The target was a DUF1798 family protein from Bacillaceae, with the sequence: MQEFLRLTENILKQDVEAMYHRYFYERKFDRKNYDDFNLMKEEATPIFDKIEKWEKDANQIVHKLPLFPNQIKNTLDNLEIMILHSYFNDVRKKRFMELYQSVKYNMNLILDEHMTE

The starting design, a 94-residue minibinder, had the sequence: SNPKFEALKAKIEEVAGGNRFNLTLMIFAAIVVQENVDQDVDFDELNDGIRAMYEIVLKELGASEKDSKEVLSLLGAFQAEQKAKHEAAQAAKS

All structures and binding effects described here were inferred by computation, and none was measured.

The model suggested that the first step, the binder edits F21Y and D48E, hindered recognition of the target relative to the starting design, which remained the baseline until a variant outranked it. On binder helix 2, F21 had nestled among target F37, M40, K41, A44 and F48, whereas tyrosine kept only K41 and F48. On helix 3, the longer E48 formed a salt bridge with target K32, which D48 had scarcely reached. The new charge pair evidently did not make up for the lost packing.

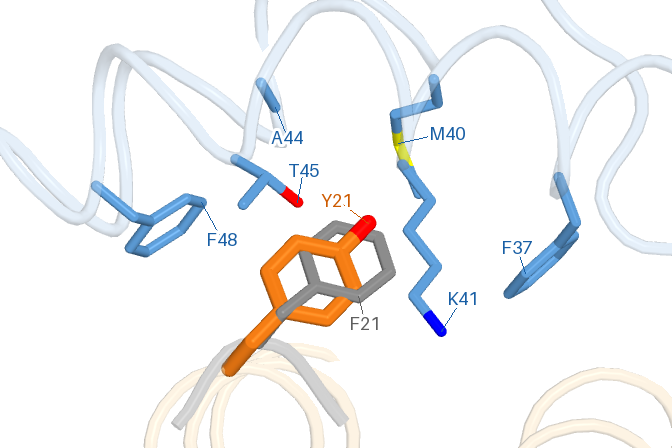
F21Y, with the old side chain in gray, the new one in orange, and target residues including F37, M40, K41 and F48 in blue. Each close-up shows one of several predicted models, with close polar atoms joined by dashes; the description keeps to bonds found in a majority of the models.

For F21Y alone, the predicted call was also worse. The ring again gave up target F37, M40 and A44, and binder L25 lost target F88. Tyrosine differs from phenylalanine by a hydroxyl, which needs both room and a hydrogen-bonding partner, and this largely nonpolar site probably accommodated it poorly.

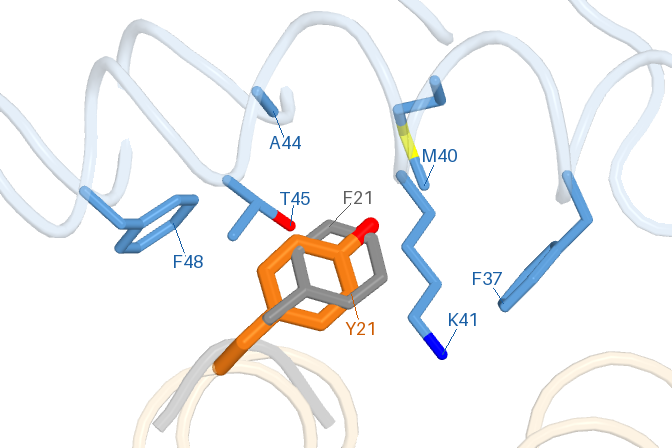
F21Y beside target F37, M40, K41, A44 and F48.

The computed affinity conferred by E35R trailed that of the baseline by a wide margin. E35, on binder helix 2, had only grazed target H85, and the variant could not be placed reliably on the target. With target R95 nearby, repulsion between arginines was a plausible cause, though no dependable contacts were available to support it.

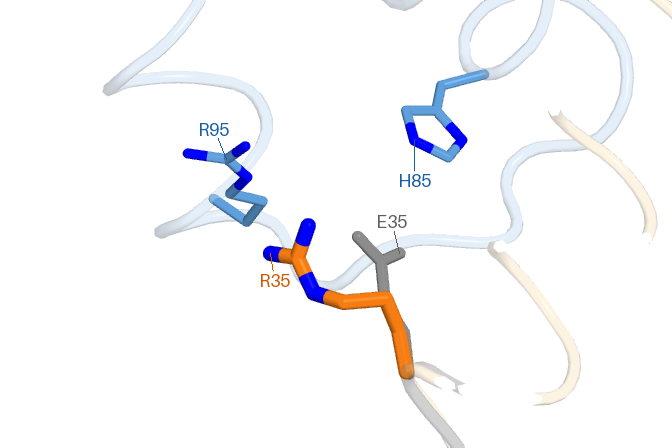
E35R laid onto the baseline pose, near target H85 and R95.

When L25F was tried, binding dropped, according to the model. At this helix 2 position, leucine and phenylalanine both lay against target F37, M40, L84 and F88, but the neighboring binder residue F21 lost target M40 and A44. The larger ring may have crowded its neighbor, a cost that new polar links from binder E35 to target H85 and R95 did not offset.

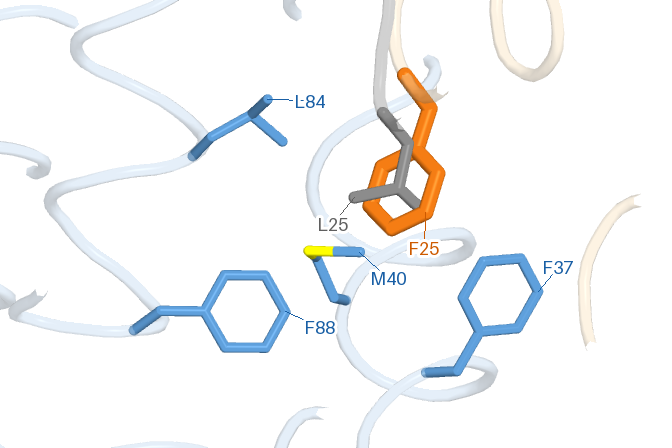
L25F among target F37, M40, L84 and F88.

Modeling suggested that Q39K with E60K greatly loosened binding compared with the baseline. Q39, in a binder loop, had merely brushed target R92. E60, on helix 3, had been well engaged, with a hydrogen bond to target Y34, packing against F37 and a salt bridge to K41. No trustworthy pose emerged for the variant. Each lysine would have brought positive charge toward a positive target residue, so either could have contributed.

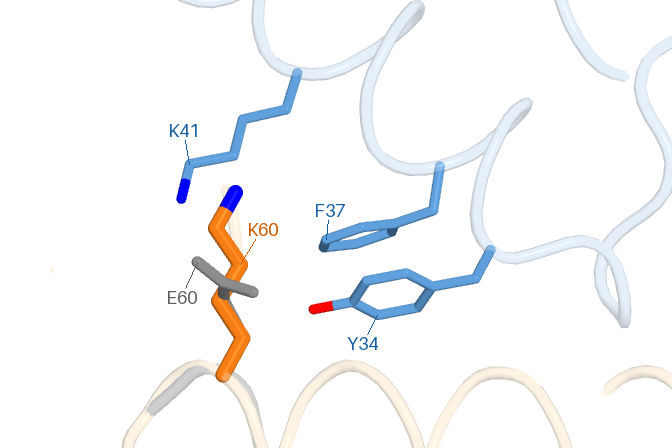
E60K superimposed on the baseline pose, with target Y34, F37 and K41.

The model indicated that E45Y, on binder helix 3, hindered recognition. Glutamate had made only glancing contact with target K32, and tyrosine did little more with D30 and K32. Polar contacts appeared elsewhere, but binder F21 lost target F37 and binder L25 lost target F88. The contacts at the edited position did not explain the decline.

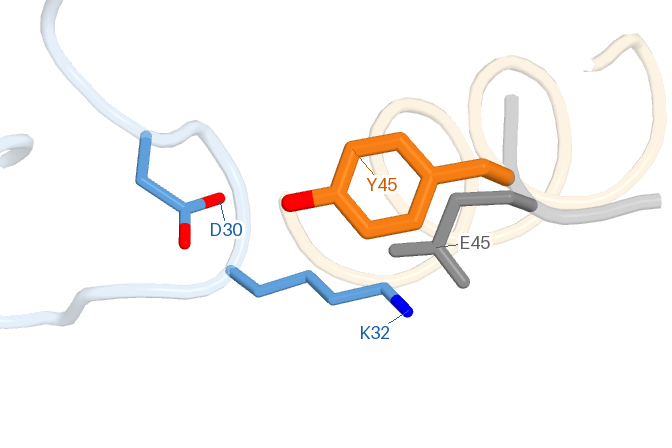
E45Y near target D30 and K32.

For E60F, the predicted call was far worse. The new ring rested against target Y34 and F37, but could supply neither the hydrogen bond to Y34 nor the salt bridge to K41. Although aromatic residues flanked this position, aromatic packing was apparently a poor substitute for a carboxylate beside the target's lysine.

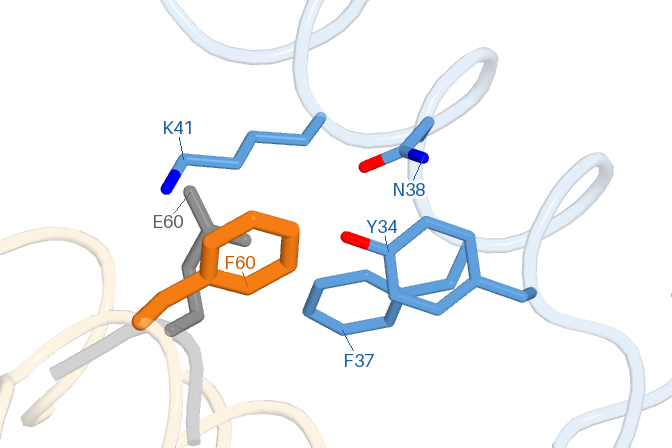
E60F with target Y34, F37, N38 and K41.

The predicted affinity conferred by V32N and V57I together fell far short of the baseline's. On binder helix 2, N32 replaced valine's packing against target D90 with a hydrogen bond, while I57 on helix 3 retained contact with target F37. Binder F21 and E60, however, both lost F37. The cost of stripping water from an amide or the added bulk beside F37 might have been responsible, and this step did not separate them.

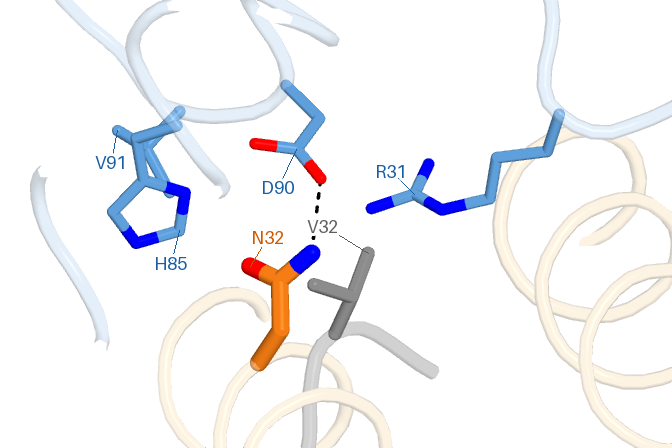
V32N amid target R31, H85, D90 and V91.

With I56D, modeled binding dropped steeply. I56, on binder helix 3, had lain against the rings of target Y34 and F37. Aspartate touched the same residues, but a charge held against aromatic faces gives up favorable interactions with water and gets little back. That likely penalty came with thinner packing around binder F21 and L25.

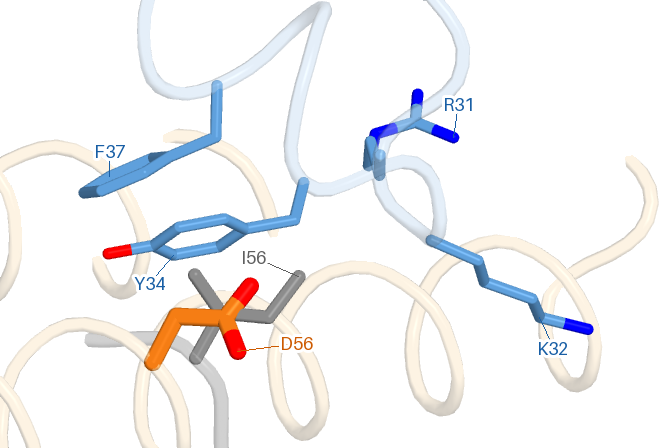
I56D beside target R31, K32, Y34 and F37.

Modeling suggested that L25F combined with G49K loosened binding greatly. G49, on binder helix 3, had sat at the fringe of target R31 and K32, where lysine would add both bulk and like charge. The variant had no reliable pose from which to read contacts. Because L25F alone had been less damaging, G49K probably added a penalty of its own.

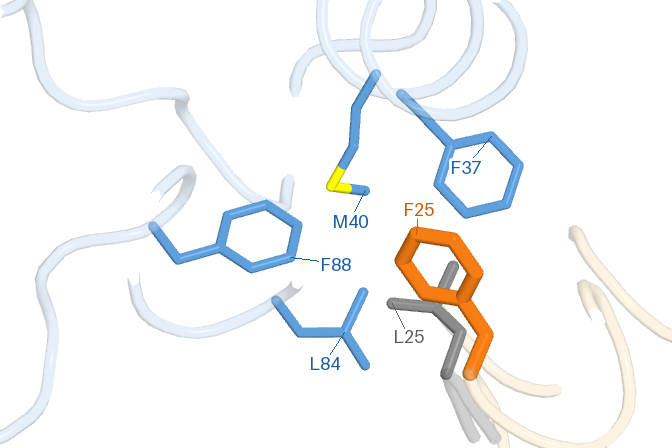
L25F with target F37, M40, L84 and F88.

The model suggested that the loop edit Q39Y hindered recognition. Tyrosine settled against target R92, which glutamine had hardly met, but binder F21 and L25 lost target F37 and F88, respectively. Aromatic rings often pair well with arginine, yet here the gain at the edge may have come at the expense of the central fit. The starting design was still the baseline.

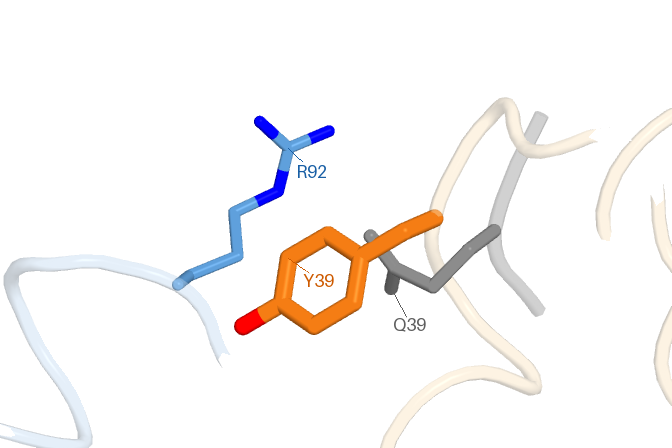
Q39Y next to target R92.

For E35D with M53Q, the predicted call was far better, and both edits entered the baseline. On binder helix 3, M53 had leaned on target R31 and F88; glutamine gave up F88 but stayed against R31 and hydrogen-bonded to it. On helix 2, the shorter D35 lay loosely near target R92 and R95. Elsewhere, binder F21 reached target L84, binder N36 bonded to the backbone of target D90, and binder Q39 met target R92, although L25 lost its contact with target F88. An amide and a compact acid plausibly suited these arginine-rich surroundings, but neither edit could be credited alone.

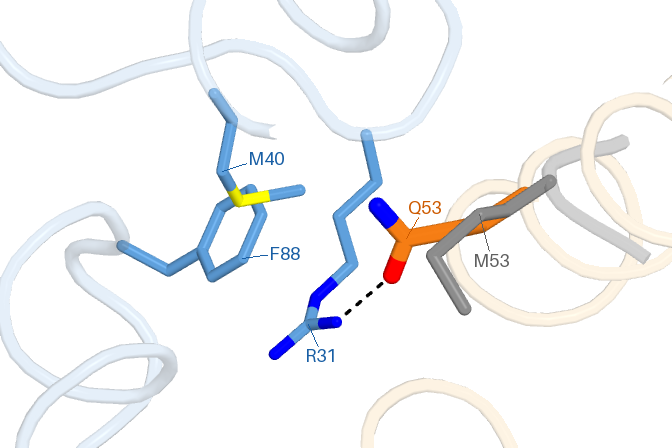
M53Q with target R31, M40 and F88.

The computed affinity conferred by A52K lagged far behind that of the new baseline. The small alanine on binder helix 3 had fitted against target K32. Lysine preserved that contact but brought like charges together, and repulsion probably shifted the binder, since its F21 and T24 lost target L84 and its N36 lost the bond to target D90.

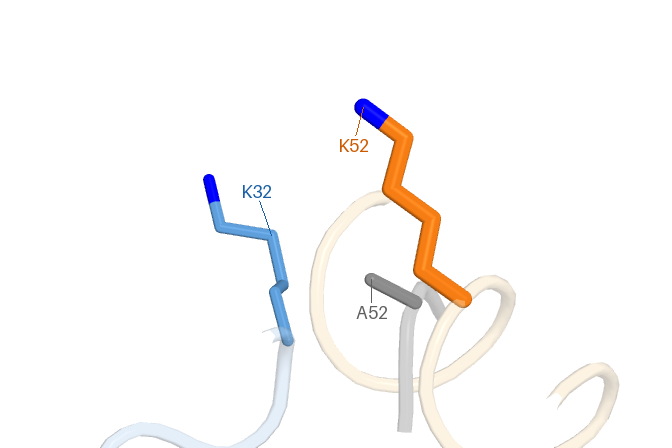
A52K beside target K32.

When N22H was tried, modeled binding held about steady, and the edit was not kept. On binder helix 2, asparagine had skimmed target F37, and histidine only skimmed F37 and K41. Neither side chain appeared engaged enough to matter much.

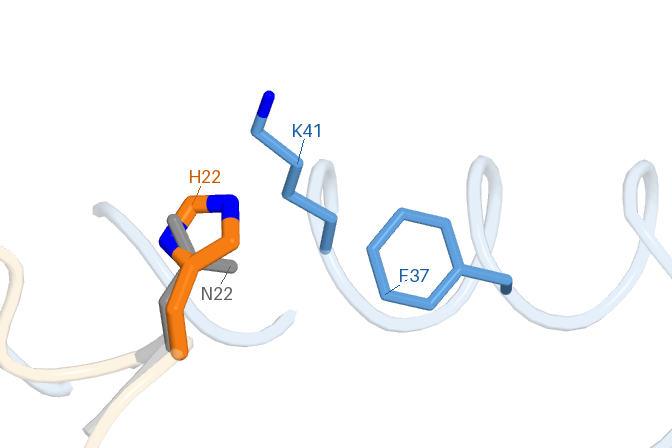
N22H near target F37 and K41.

The modeled complex suggested that F28S tightened binding, and the edit joined the baseline. F28, on binder helix 2, had pressed against target I81, whereas serine made only faint contact with I81, L84 and H85. The gains lay elsewhere: binder T24 now met target I81, binder L25 regained target F88, and binder D35 rested against target R95. Removing the ring may have let the helix seat more closely. Binder Q53 lost its hydrogen bond to target R31, so that bond seemed dispensable.

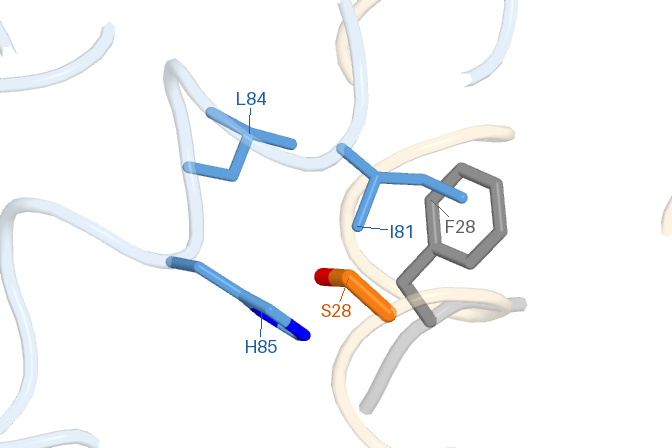
F28S facing target I81, L84 and H85.

The model indicated that G49D with K59I, both on binder helix 3, severely hindered recognition. D49 formed a salt bridge with target K32, while position 59 stayed marginal to target Y34. Binder D35 switched its salt bridge from target R95 to R92, and binder L46 lost target D90. A side chain in place of glycine might have disturbed the fit whatever its charge, but the loss of binder K59 could also have mattered.

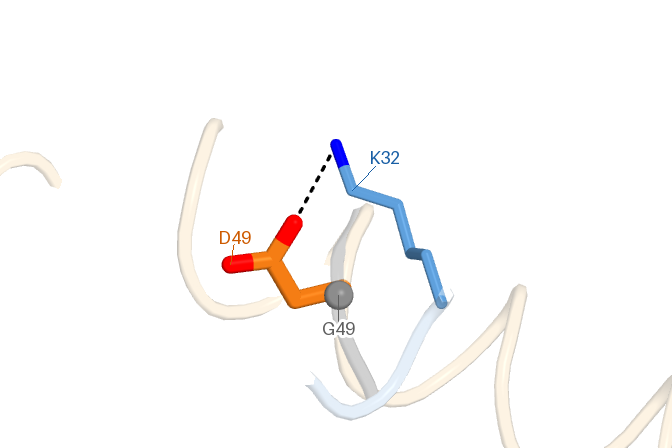
G49D next to target K32.

For D48E alone, the predicted call was no real difference, and the baseline stood. As in the first step, the longer acid reached target K32 and formed a salt bridge, this time with no changes elsewhere. An exposed charge pair competes with water and restrains flexible side chains, which may explain why it brought no clear benefit.

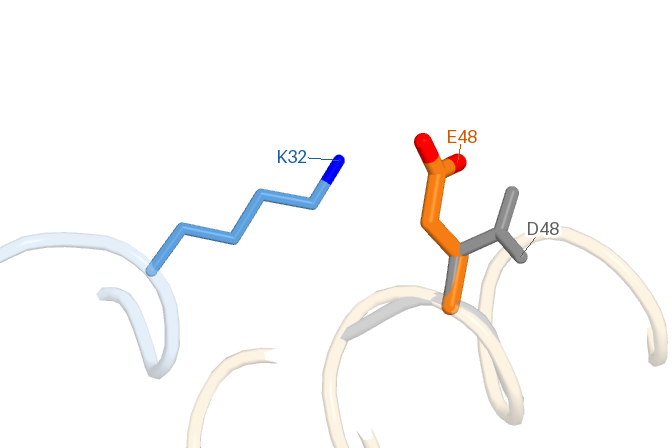
D48E beside target K32.

The predicted affinity conferred by I50W and K59V, on binder helix 3, was far below the baseline's. Tryptophan lay against target R31 as isoleucine had, and V59 remained at the margin of target Y34. Despite some new contacts, binder T24 lost target I81, binder D35 lost its salt bridge to target R95, and binder N36 lost its bond to target D90. The bulky indole may have displaced helix 2, although its effect could not be separated from that of K59V.

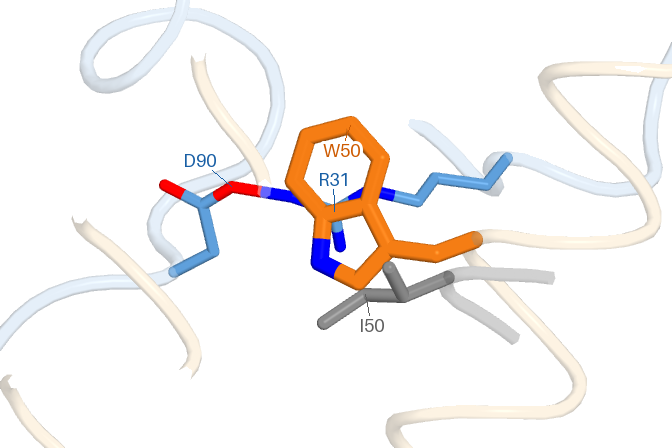
I50W with target R31 and D90.

With E13A and E60D, binding held roughly steady in the model, and neither edit was carried forward. Position 13, on binder helix 1, had no lasting contact with the target in either form. D60 lost the hydrogen bond to target Y34 but kept the packing against F37 and the salt bridge to K41. Set beside E60F, this suggested that negative charge mattered more here than the hydrogen bond.

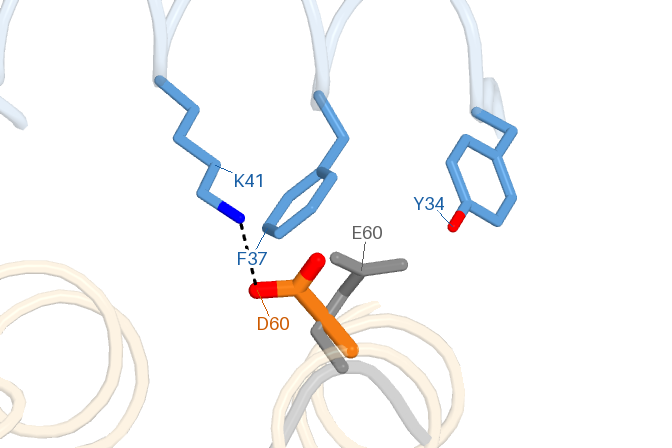
E60D with target Y34, F37 and K41.

The best design of the series carried E35D, M53Q and F28S. Its interface was predicted with confidence, and it ranked far above the start in computed binding.

Its sequence was: SNPKFEALKAKIEEVAGGNRFNLTLMISAAIVVQDNVDQDVDFDELNDGIRAQYEIVLKELGASEKDSKEVLSLLGAFQAEQKAKHEAAQAAKS

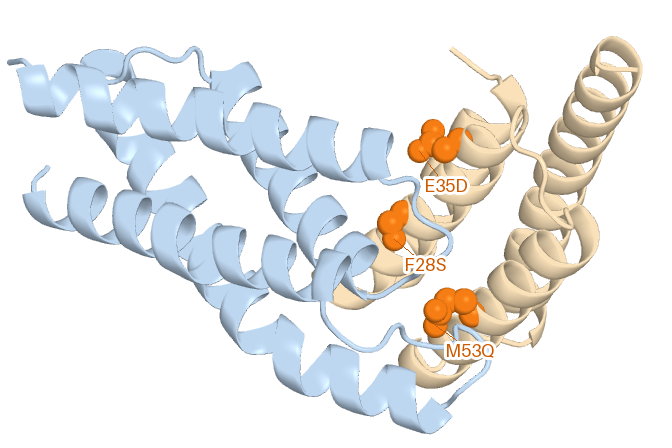
The whole final complex, with the target in pale blue, the binder in pale orange and the side chains that differ from the start as orange spheres.

The predictions favored a binder with a closely fitted nonpolar center on helix 2, where F21, T24 and L25 together covered target F37, M40, A44, F48, I81, L84 and F88. Phenylalanine was preferred to tyrosine at binder position 21, leucine to phenylalanine at 25, and a small serine to phenylalanine at 28. On helix 3, the model favored hydrophobic I56 against target Y34 and F37, and an acid of either length at 60 to pair with target K41. Binder D35 near target R95 and binder Q53 against target R31 were favored as a pair, with the binder's V32, N36 and L46 gathered around target D90.

The predictions disfavored every variant that added positive charge facing the target's lysines and arginines, at binder positions 35, 39, 49, 52 or 60, though only 35 and 52 were tested singly. They also disfavored aspartate at 56, tyrosine at 39 or 45, and phenylalanine at 60. Paired edits gave more tentative support for leaving binder V32, G49, I50, V57 and K59 alone. An extra contact at the rim was no assurance of better predicted binding, particularly when packing at the center was lost along with it.